Student: The target is the regulatory protein zeste from the aphid Macrosiphum euphorbiae, possibly just one domain of it, and the binder is a nanobody.

Target sequence: MSCEKRKKSQSVTNDQKTAMVDFLNNHSDLLKGKHSATFTKHIAAKQWQELTDLLNSIPGPIKYWKAWRRVRTNKLKFILKRIFMIDEIGNDDI

Starting nanobody: EVQLQASGGGLVQPGGSLRLSCAASGIVSSIASMSWYRQAPGKQREVVATITNDGGTNYQDSVEGRFTISRDMAKNTVYLQMNSLKPEDTAVYFCNARPAYNPYKLYWGQGTQVTVSS

This is the structural model for those sequences.
């Protein structure tokens, strides 16, 4: 693997953060992370792929889906809990 | 609604070049950016290059310097010039359009196969 120091450190942009919040507002099962008969691991994985493609099409850093999931958890957790009135951001084991 | 037609794929030897085209039709005035993605067998789809309406470009590290995204505003067409092609560039290439309006979702074209092999 190449040295991590070569990698350009770039902050997630406000446009990328806004798009993530808007996407999750329209995909609340992904936000809450519970799987059911109608919201399966497969559907969750597909929605994460869709979100990742969307975020990577917006000016800013390019990330794999697990790194975008960490952004949700690390940078947006507090905001998402307040805006969507939820107790916990969901488990992302998919 | 936006419709996208990608073309220009093919078989080429390592070191060769290809030019992909993606023509947009429908409600094109609402497009904020157009991008090329690729997906190799068994791998996740990944962004290759993006061009915004103001002309800004962004490239995946592995293609920067070899690939150039450009557009023809009169034709509503985006191009991907692919030079110095390598076997690892083999994939189905897709174009998409990101609309400016809410919800933020991508409109995808059909893929075009690029194969780099001797």
């Amino acid at each position: 693997m190449s040295c991590e120091k070569r990698k350009k450190s770039q902050s997630v942009t406000n446009d990328q953060k806004t798009a993530m919040v808007d996407f999750l507002n329209n995909h609340s099962d992904l936000l809450k992370g519970k799987h059911s008969a109608t919201f399966t691991k497969h559907i969750a994985a597909k929605q994460w792929q869709e979100l990742t493609d969307l975020l990577n099409s917006i000016p800013g850093p390019i990330k794999y889906w697990k790194a975008w999931r960490r952004v949700r958890t690390n940078k947006l957790k507090f905001i998402l809990k307040r805006i969507f009135m939820i107790d916990e951001i969901g488990n992302d084991d998919i | 609604e936006v419709q996208l037609q990608a073309s220009g794929g093919g078989l080429v030897q390592p070191g060769g070049s290809l030019r992909l085209s993606c023509a947009a039709s429908g409600i094109v005035s609402s497009i904020a950016s157009m991008s090329w993605y690729r997906q190799a067998p068994g791998k996740q789809r990944e962004v290759v290059a993006t061009i915004t309406n103001d002309g800004g470009t962004n490239y995946q590290d592995s293609v920067e310097g070899r690939f150039t995204i450009s557009r023809d505003m009169a034709k509503n067409t985006v191009y991907l010039q692919m030079n110095s092609l390598k076997p690892e560039d083999t994939a189905v290439y897709f174009c998409n359009a990101r609309p400016a309006y809410n919800p933020y979702k991508l409109y995808w074209g059909q893929g075009t196969q690029v194969t780099v092999s001797s």

Where do they meet?

Tutor: On a mostly helical surface of the target that includes A19, D22, D53, L54, N56 and S57, with I58 and I62 in an adjoining loop. The nanobody covers it with CDR3 and framework residues Y37, R45, V47 and W108. Numbering runs sequentially along each chain, without an antibody scheme. All structures and binding effects here are computed predictions, not measurements.

Student: What happens with S33N, N102D and Y104K in the nanobody? S33 in CDR1 grazes the target's S57. In CDR3, N102 brushes the target's D22, and Y104 lies against A19, D22 and L54.

Tutor: This mutant ranks far lower, with no reliable binding pose. Aspartate may be repelled by D22, and lysine gives up a ring that covers nonpolar surface, but the mutations' effects cannot be separated.

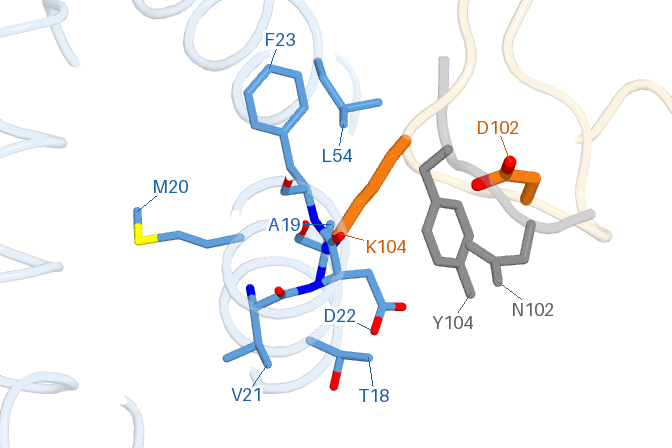
Y104K and N102D overlaid on the starting pose near target A19, D22 and L54, with old side chains gray, new ones orange and target residues blue. Only one of the repeated predictions is pictured each time, with dashes for its possible hydrogen bonds; the text counts only contacts that most of the models share.

Student: And N58M with Y59P, in CDR2? N58 lightly touches the target's G60 and I62, and Y59 just reaches I62.

Tutor: Computed binding is about the same, so the starting sequence remains the working design. Methionine rests against the target's P59, while proline makes no lasting contact. Trading marginal contacts here seems to matter little.

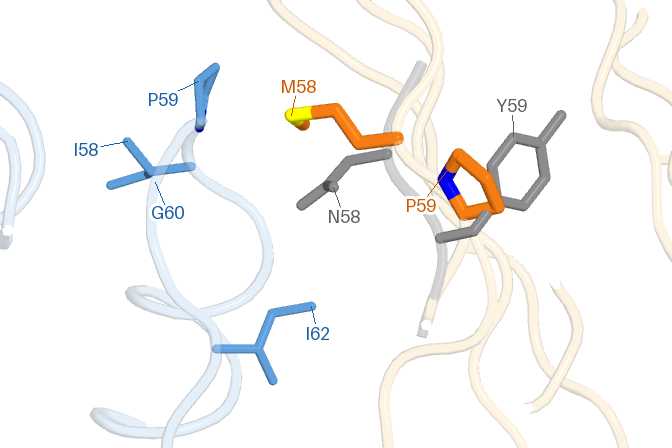
N58M and Y59P beside target I58, P59, G60 and I62.

Student: What about S35R with Y104R? S35 in CDR1 skims the target's S57, and Y104 has its ring against A19, D22 and L54.

Tutor: The pair is expected to hurt badly, and no dependable pose emerges. Arginine may be too bulky at 35. Despite the nearby acid D22, both mutants with a positive residue at 104 fare poorly, though each carries other changes.

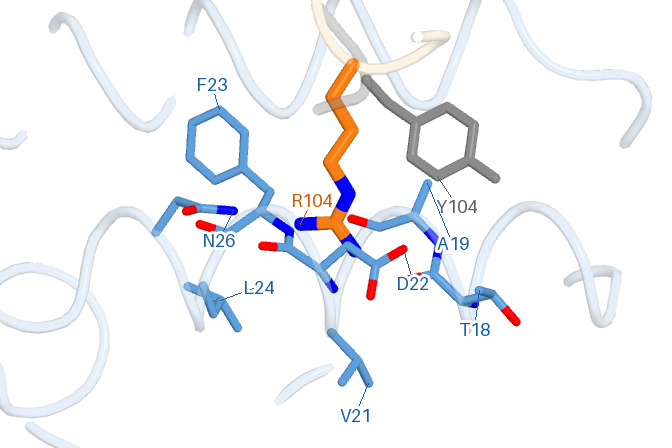
Y104R overlaid on the starting pose near target T18, A19, D22 and F23.

Student: How about S35T with K105S? S35 has that faint contact with the target's S57, and K105 in CDR3 grazes L54.

Tutor: Computed binding goes down sharply, and the nanobody has no convincing placement. Such faint contacts don't explain it. Position 35 may lack room even for an added methyl group, or K105 may support its loop.

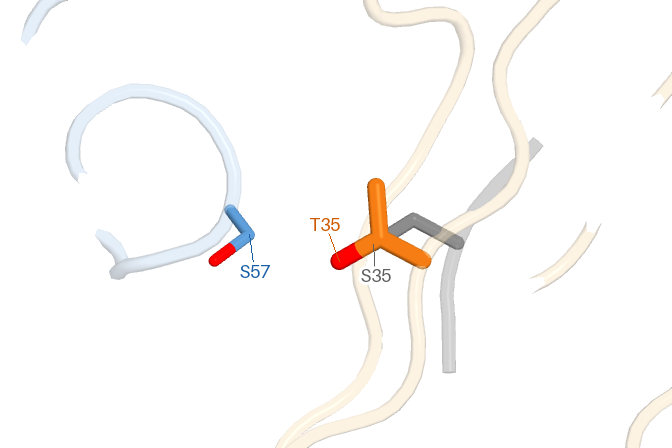
S35T beside target S57.

Student: What do Y59F and N102R do? The old residues only brush the target, Y59 at I62 and N102 at D22.

Tutor: This mutant is predicted to bind better and becomes the working design. R102 forms a salt bridge with D22, while F59 still only brushes I62. A long, positive side chain reaching an acid is the likelier explanation, though neither mutation appears alone.

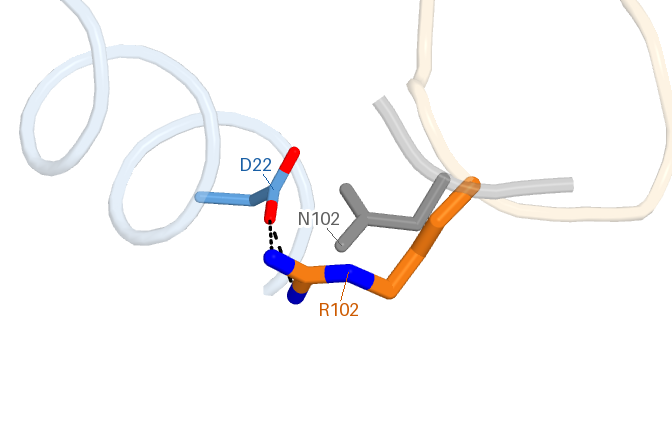
N102R beside target D22.

Student: From there, what of S33T with F59L? S33 is in slight contact with the target's S57, and F59 with I62.

Tutor: The ranking hardly moves, so neither is kept. T33 still grazes S57, and L59 has no persistent contact. The nanobody's R102 now meets T18, and Y104 trades D22 for I58, but R98 loses its hydrogen bond to the S57 backbone. These shifts may cancel.

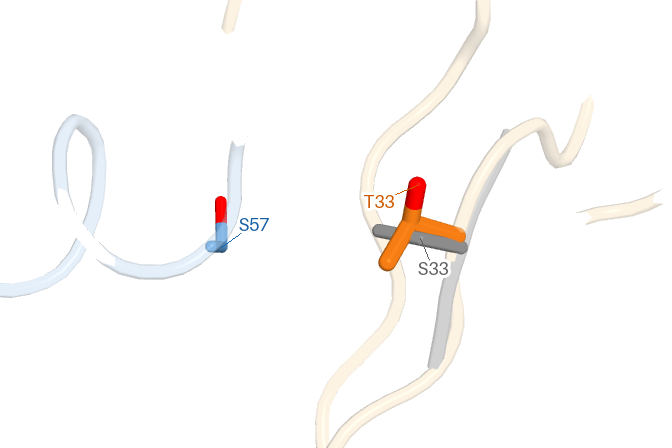
S33T beside target S57.

Student: And F59M, R98L and R102K together? F59 skims the target's I62. R98 in CDR3 lies against S57 and I58 and hydrogen bonds to S57, backbone included. R102 pairs with D22.

Tutor: The mutant is predicted to bind far more weakly, with no trustworthy pose. Lysine keeps the charge at 102, whereas leucine cannot make arginine's side-chain hydrogen bonds. That makes R98L my main suspect, without proving it.

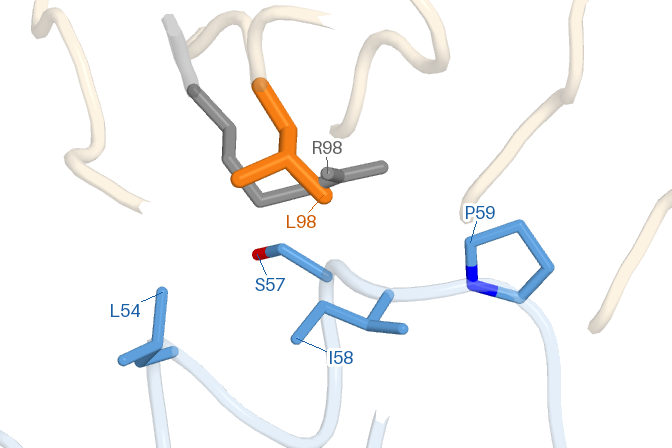
R98L near target L54, S57, I58 and P59.

Student: What about A100S alone? That CDR3 alanine has no regular contact with the target.

Tutor: Predicted binding is essentially unchanged, and the alanine stays. Serine makes no lasting contact either, so its hydroxyl presumably finds no partner on the target.

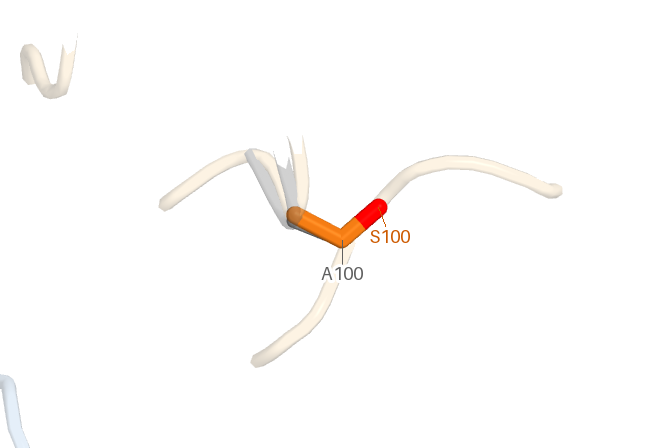
A100S, with no target residue close enough to draw.

Student: And its neighbour, P99G? The proline also makes no consistent contact.

Tutor: Computed binding goes up, and G99 joins the working design. Glycine doesn't engage the target, but the residues around it shift. The nanobody's R102 settles against T18, and Y104 leaves D22 to contact and hydrogen bond with D15. Y37 and R98 lose hydrogen bonds to the S57 backbone. Replacing rigid proline probably lets CDR3 fit the helical surface better.

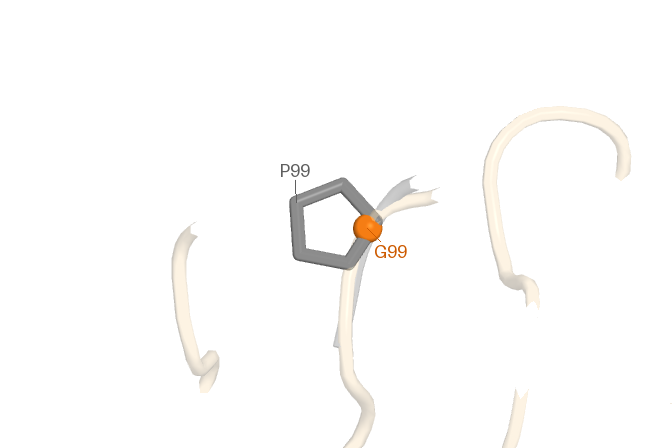
P99G, with no target residue within drawing range.

Student: How do V28I, S35G and F59V fare? V28 in CDR1 stays clear of the target, S35 grazes its S57, and F59 grazes I62.

Tutor: This mutant ranks higher, and all three mutations carry forward. I28 and G35 have no stable target contact, and V59 only brushes I62. However, the nanobody's N58 now sits against I62, and R98 hydrogen bonds to S57 again, including its backbone. Glycine at 35 may make room for a closer approach, which would fit the arginine and threonine mutants there, but no single mutation can be credited.

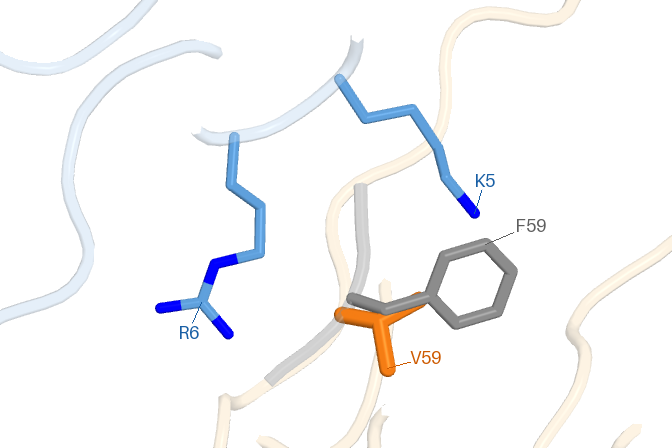
F59V near target K5 and R6.

Student: What about G35S with R102P? G35 is out of contact, while R102 lies against the target's T18 and forms the salt bridge with D22.

Tutor: They are expected to hurt greatly, and the predicted pose becomes unreliable. Earlier working designs tolerate serine at 35, so proline seems the larger problem. It removes the charge pair and may distort CDR3.

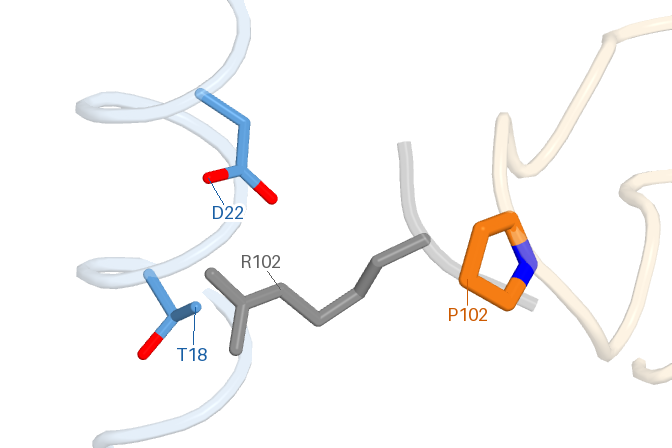
R102P overlaid on the working design's pose near target T18 and D22.

Student: And L106R by itself? This CDR3 leucine nestles against the target's D53 and L54.

Tutor: It is predicted to bind much worse, with no credible pose. Arginine might seem a match for D53, but the nanobody's R45 already pairs with that acid. The position probably needs a nonpolar side chain against L54, where a buried charge would be costly.

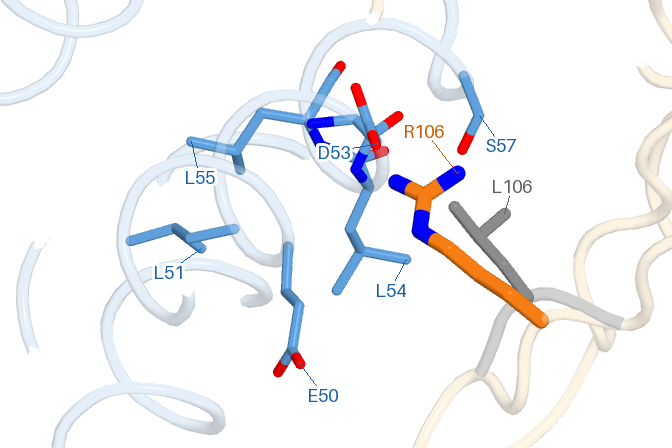
L106R overlaid on the working design's pose near target E50, D53, L54 and S57.

Student: What does T57W do? The nanobody's T57, in CDR2, has no sustained target contact.

Tutor: Computed binding stays about level, so it isn't adopted. Tryptophan lies along the target's E4, K5 and R6, with backbone hydrogen bonds to K5 and K7. The nanobody's D61 forms a salt bridge with K8, and N58 leaves G60 and I62 for R6 and K8. The target's N-terminal stretch may be flexible and offer little, or the lost loop contacts may offset the new ones.

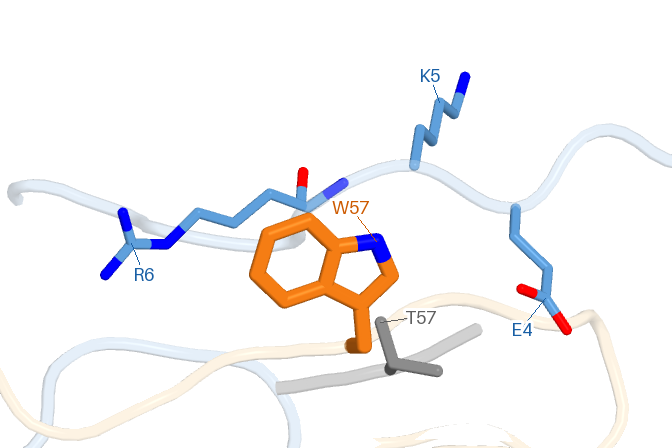
T57W beside target E4, K5 and R6.

Student: How about N58D with R102N? N58 hydrogen bonds to the backbone of the target's G60 and rests on I62, while R102 contacts T18 and D22.

Tutor: This mutant ranks much lower and has no well-defined pose. Asparagine gives up the D22 salt bridge, but the starting design manages with it, so N58D may contribute too. Aspartate cannot donate a side-chain hydrogen bond, and it brings a charge beside nonpolar I62.

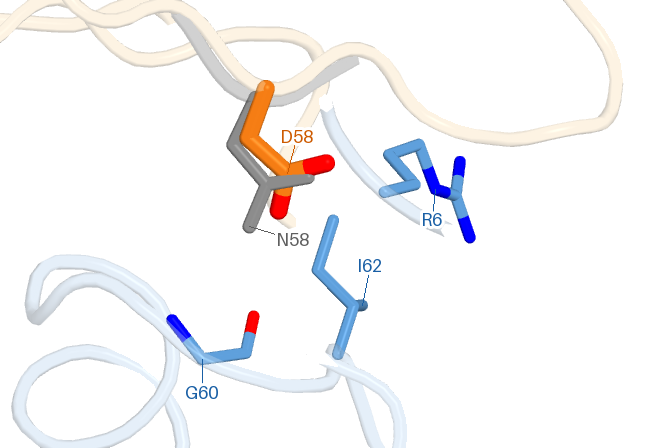
N58D overlaid on the working design's pose near target R6, G60 and I62.

Student: And T57V, again replacing the threonine that sits off the target?

Tutor: Predicted binding shows no real change, and threonine stays. Valine is similar in size and also finds no lasting contact. Together with the tryptophan result, that suggests a tolerant position.

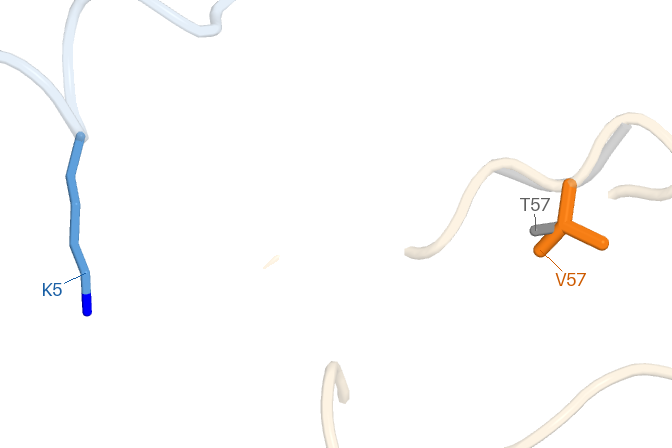
T57V near target K5.

Student: What about N58W alone? The asparagine has its hydrogen bond to the target's G60 backbone and its contact with I62.

Tutor: It is predicted to bind more weakly and is dropped. Tryptophan keeps the I62 contact but loses the hydrogen bond. Methionine is tolerated here in an earlier, paired mutant, so the bulky ring may matter as much as the missing bond.

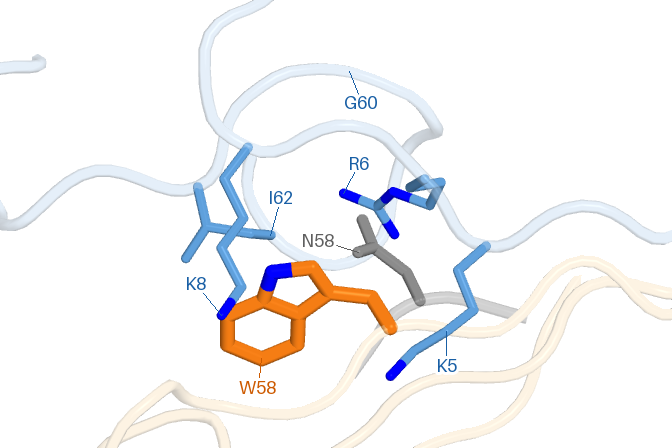
N58W near target R6, K8, G60 and I62.

Student: And V59E with R98F? V59 just reaches the target's I62. R98 lies across L54, S57 and I58 and hydrogen bonds to S57.

Tutor: Computed binding goes down steeply. F98 covers the same residues plus P59, but without the hydrogen bonds. E59 gains a backbone hydrogen bond to the target's K7, and the nanobody's Y37 and N96 bond to S57. Meanwhile R45 loses its backbone bond to Q49, and Y104 loses L54. As with leucine, a purely nonpolar residue seems a poor substitute at 98, though glutamate may share the blame.

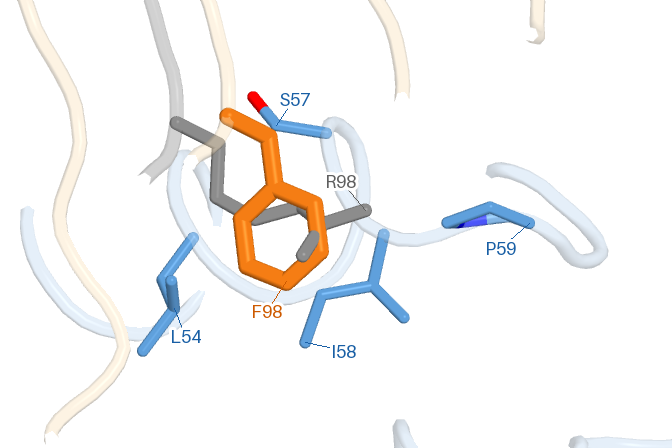
R98F beside target L54, S57, I58 and P59.

Student: Which design comes out best overall?

Tutor: The one carrying V28I, S35G, Y59V, P99G and N102R. It ranks far higher than the start, and its predicted interface is confident.

Final nanobody: EVQLQASGGGLVQPGGSLRLSCAASGIISSIASMGWYRQAPGKQREVVATITNDGGTNVQDSVEGRFTISRDMAKNTVYLQMNSLKPEDTAVYFCNARGAYRPYKLYWGQGTQVTVSS

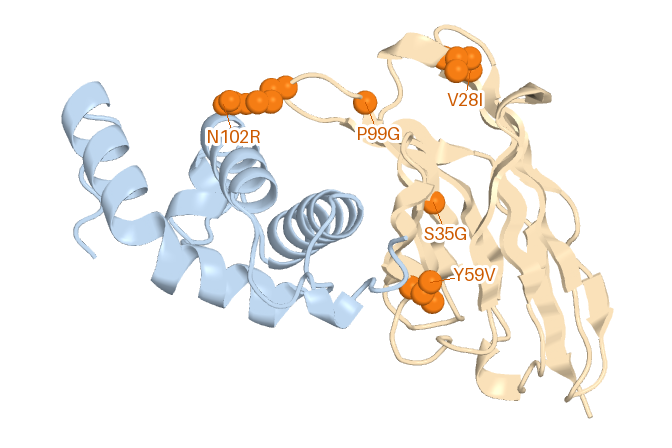
The final complex, with the target pale blue, the nanobody pale orange and side chains that differ from the start as orange spheres.

Student: So what does this target want from a binder?

Tutor: The predictions favor a nonpolar centre with polar contacts around it. The nanobody's L106 and aromatic Y104 cover the target's L54, and Y104 also hydrogen bonds to D15. Arginine suits 98, where it lies along L54 and I58 and bonds to S57, and 102, where it pairs with D22. Framework Y37, R45 and W108 surround the target's D53, and V47 meets N56 and I62, though no mutant probes those four. Along the target's loop, asparagine suits nanobody position 58.

They also favor glycine at 99 and, less certainly, a very small residue at 35, while 57 and 100 offer little with the substitutions tried. The clearest things to avoid are arginine at 106 and tryptophan at 58. Combined mutations also argue against positive charge at 104, nonpolar replacements at 98, enlarging 35, and swapping R102 for a residue that cannot pair with D22.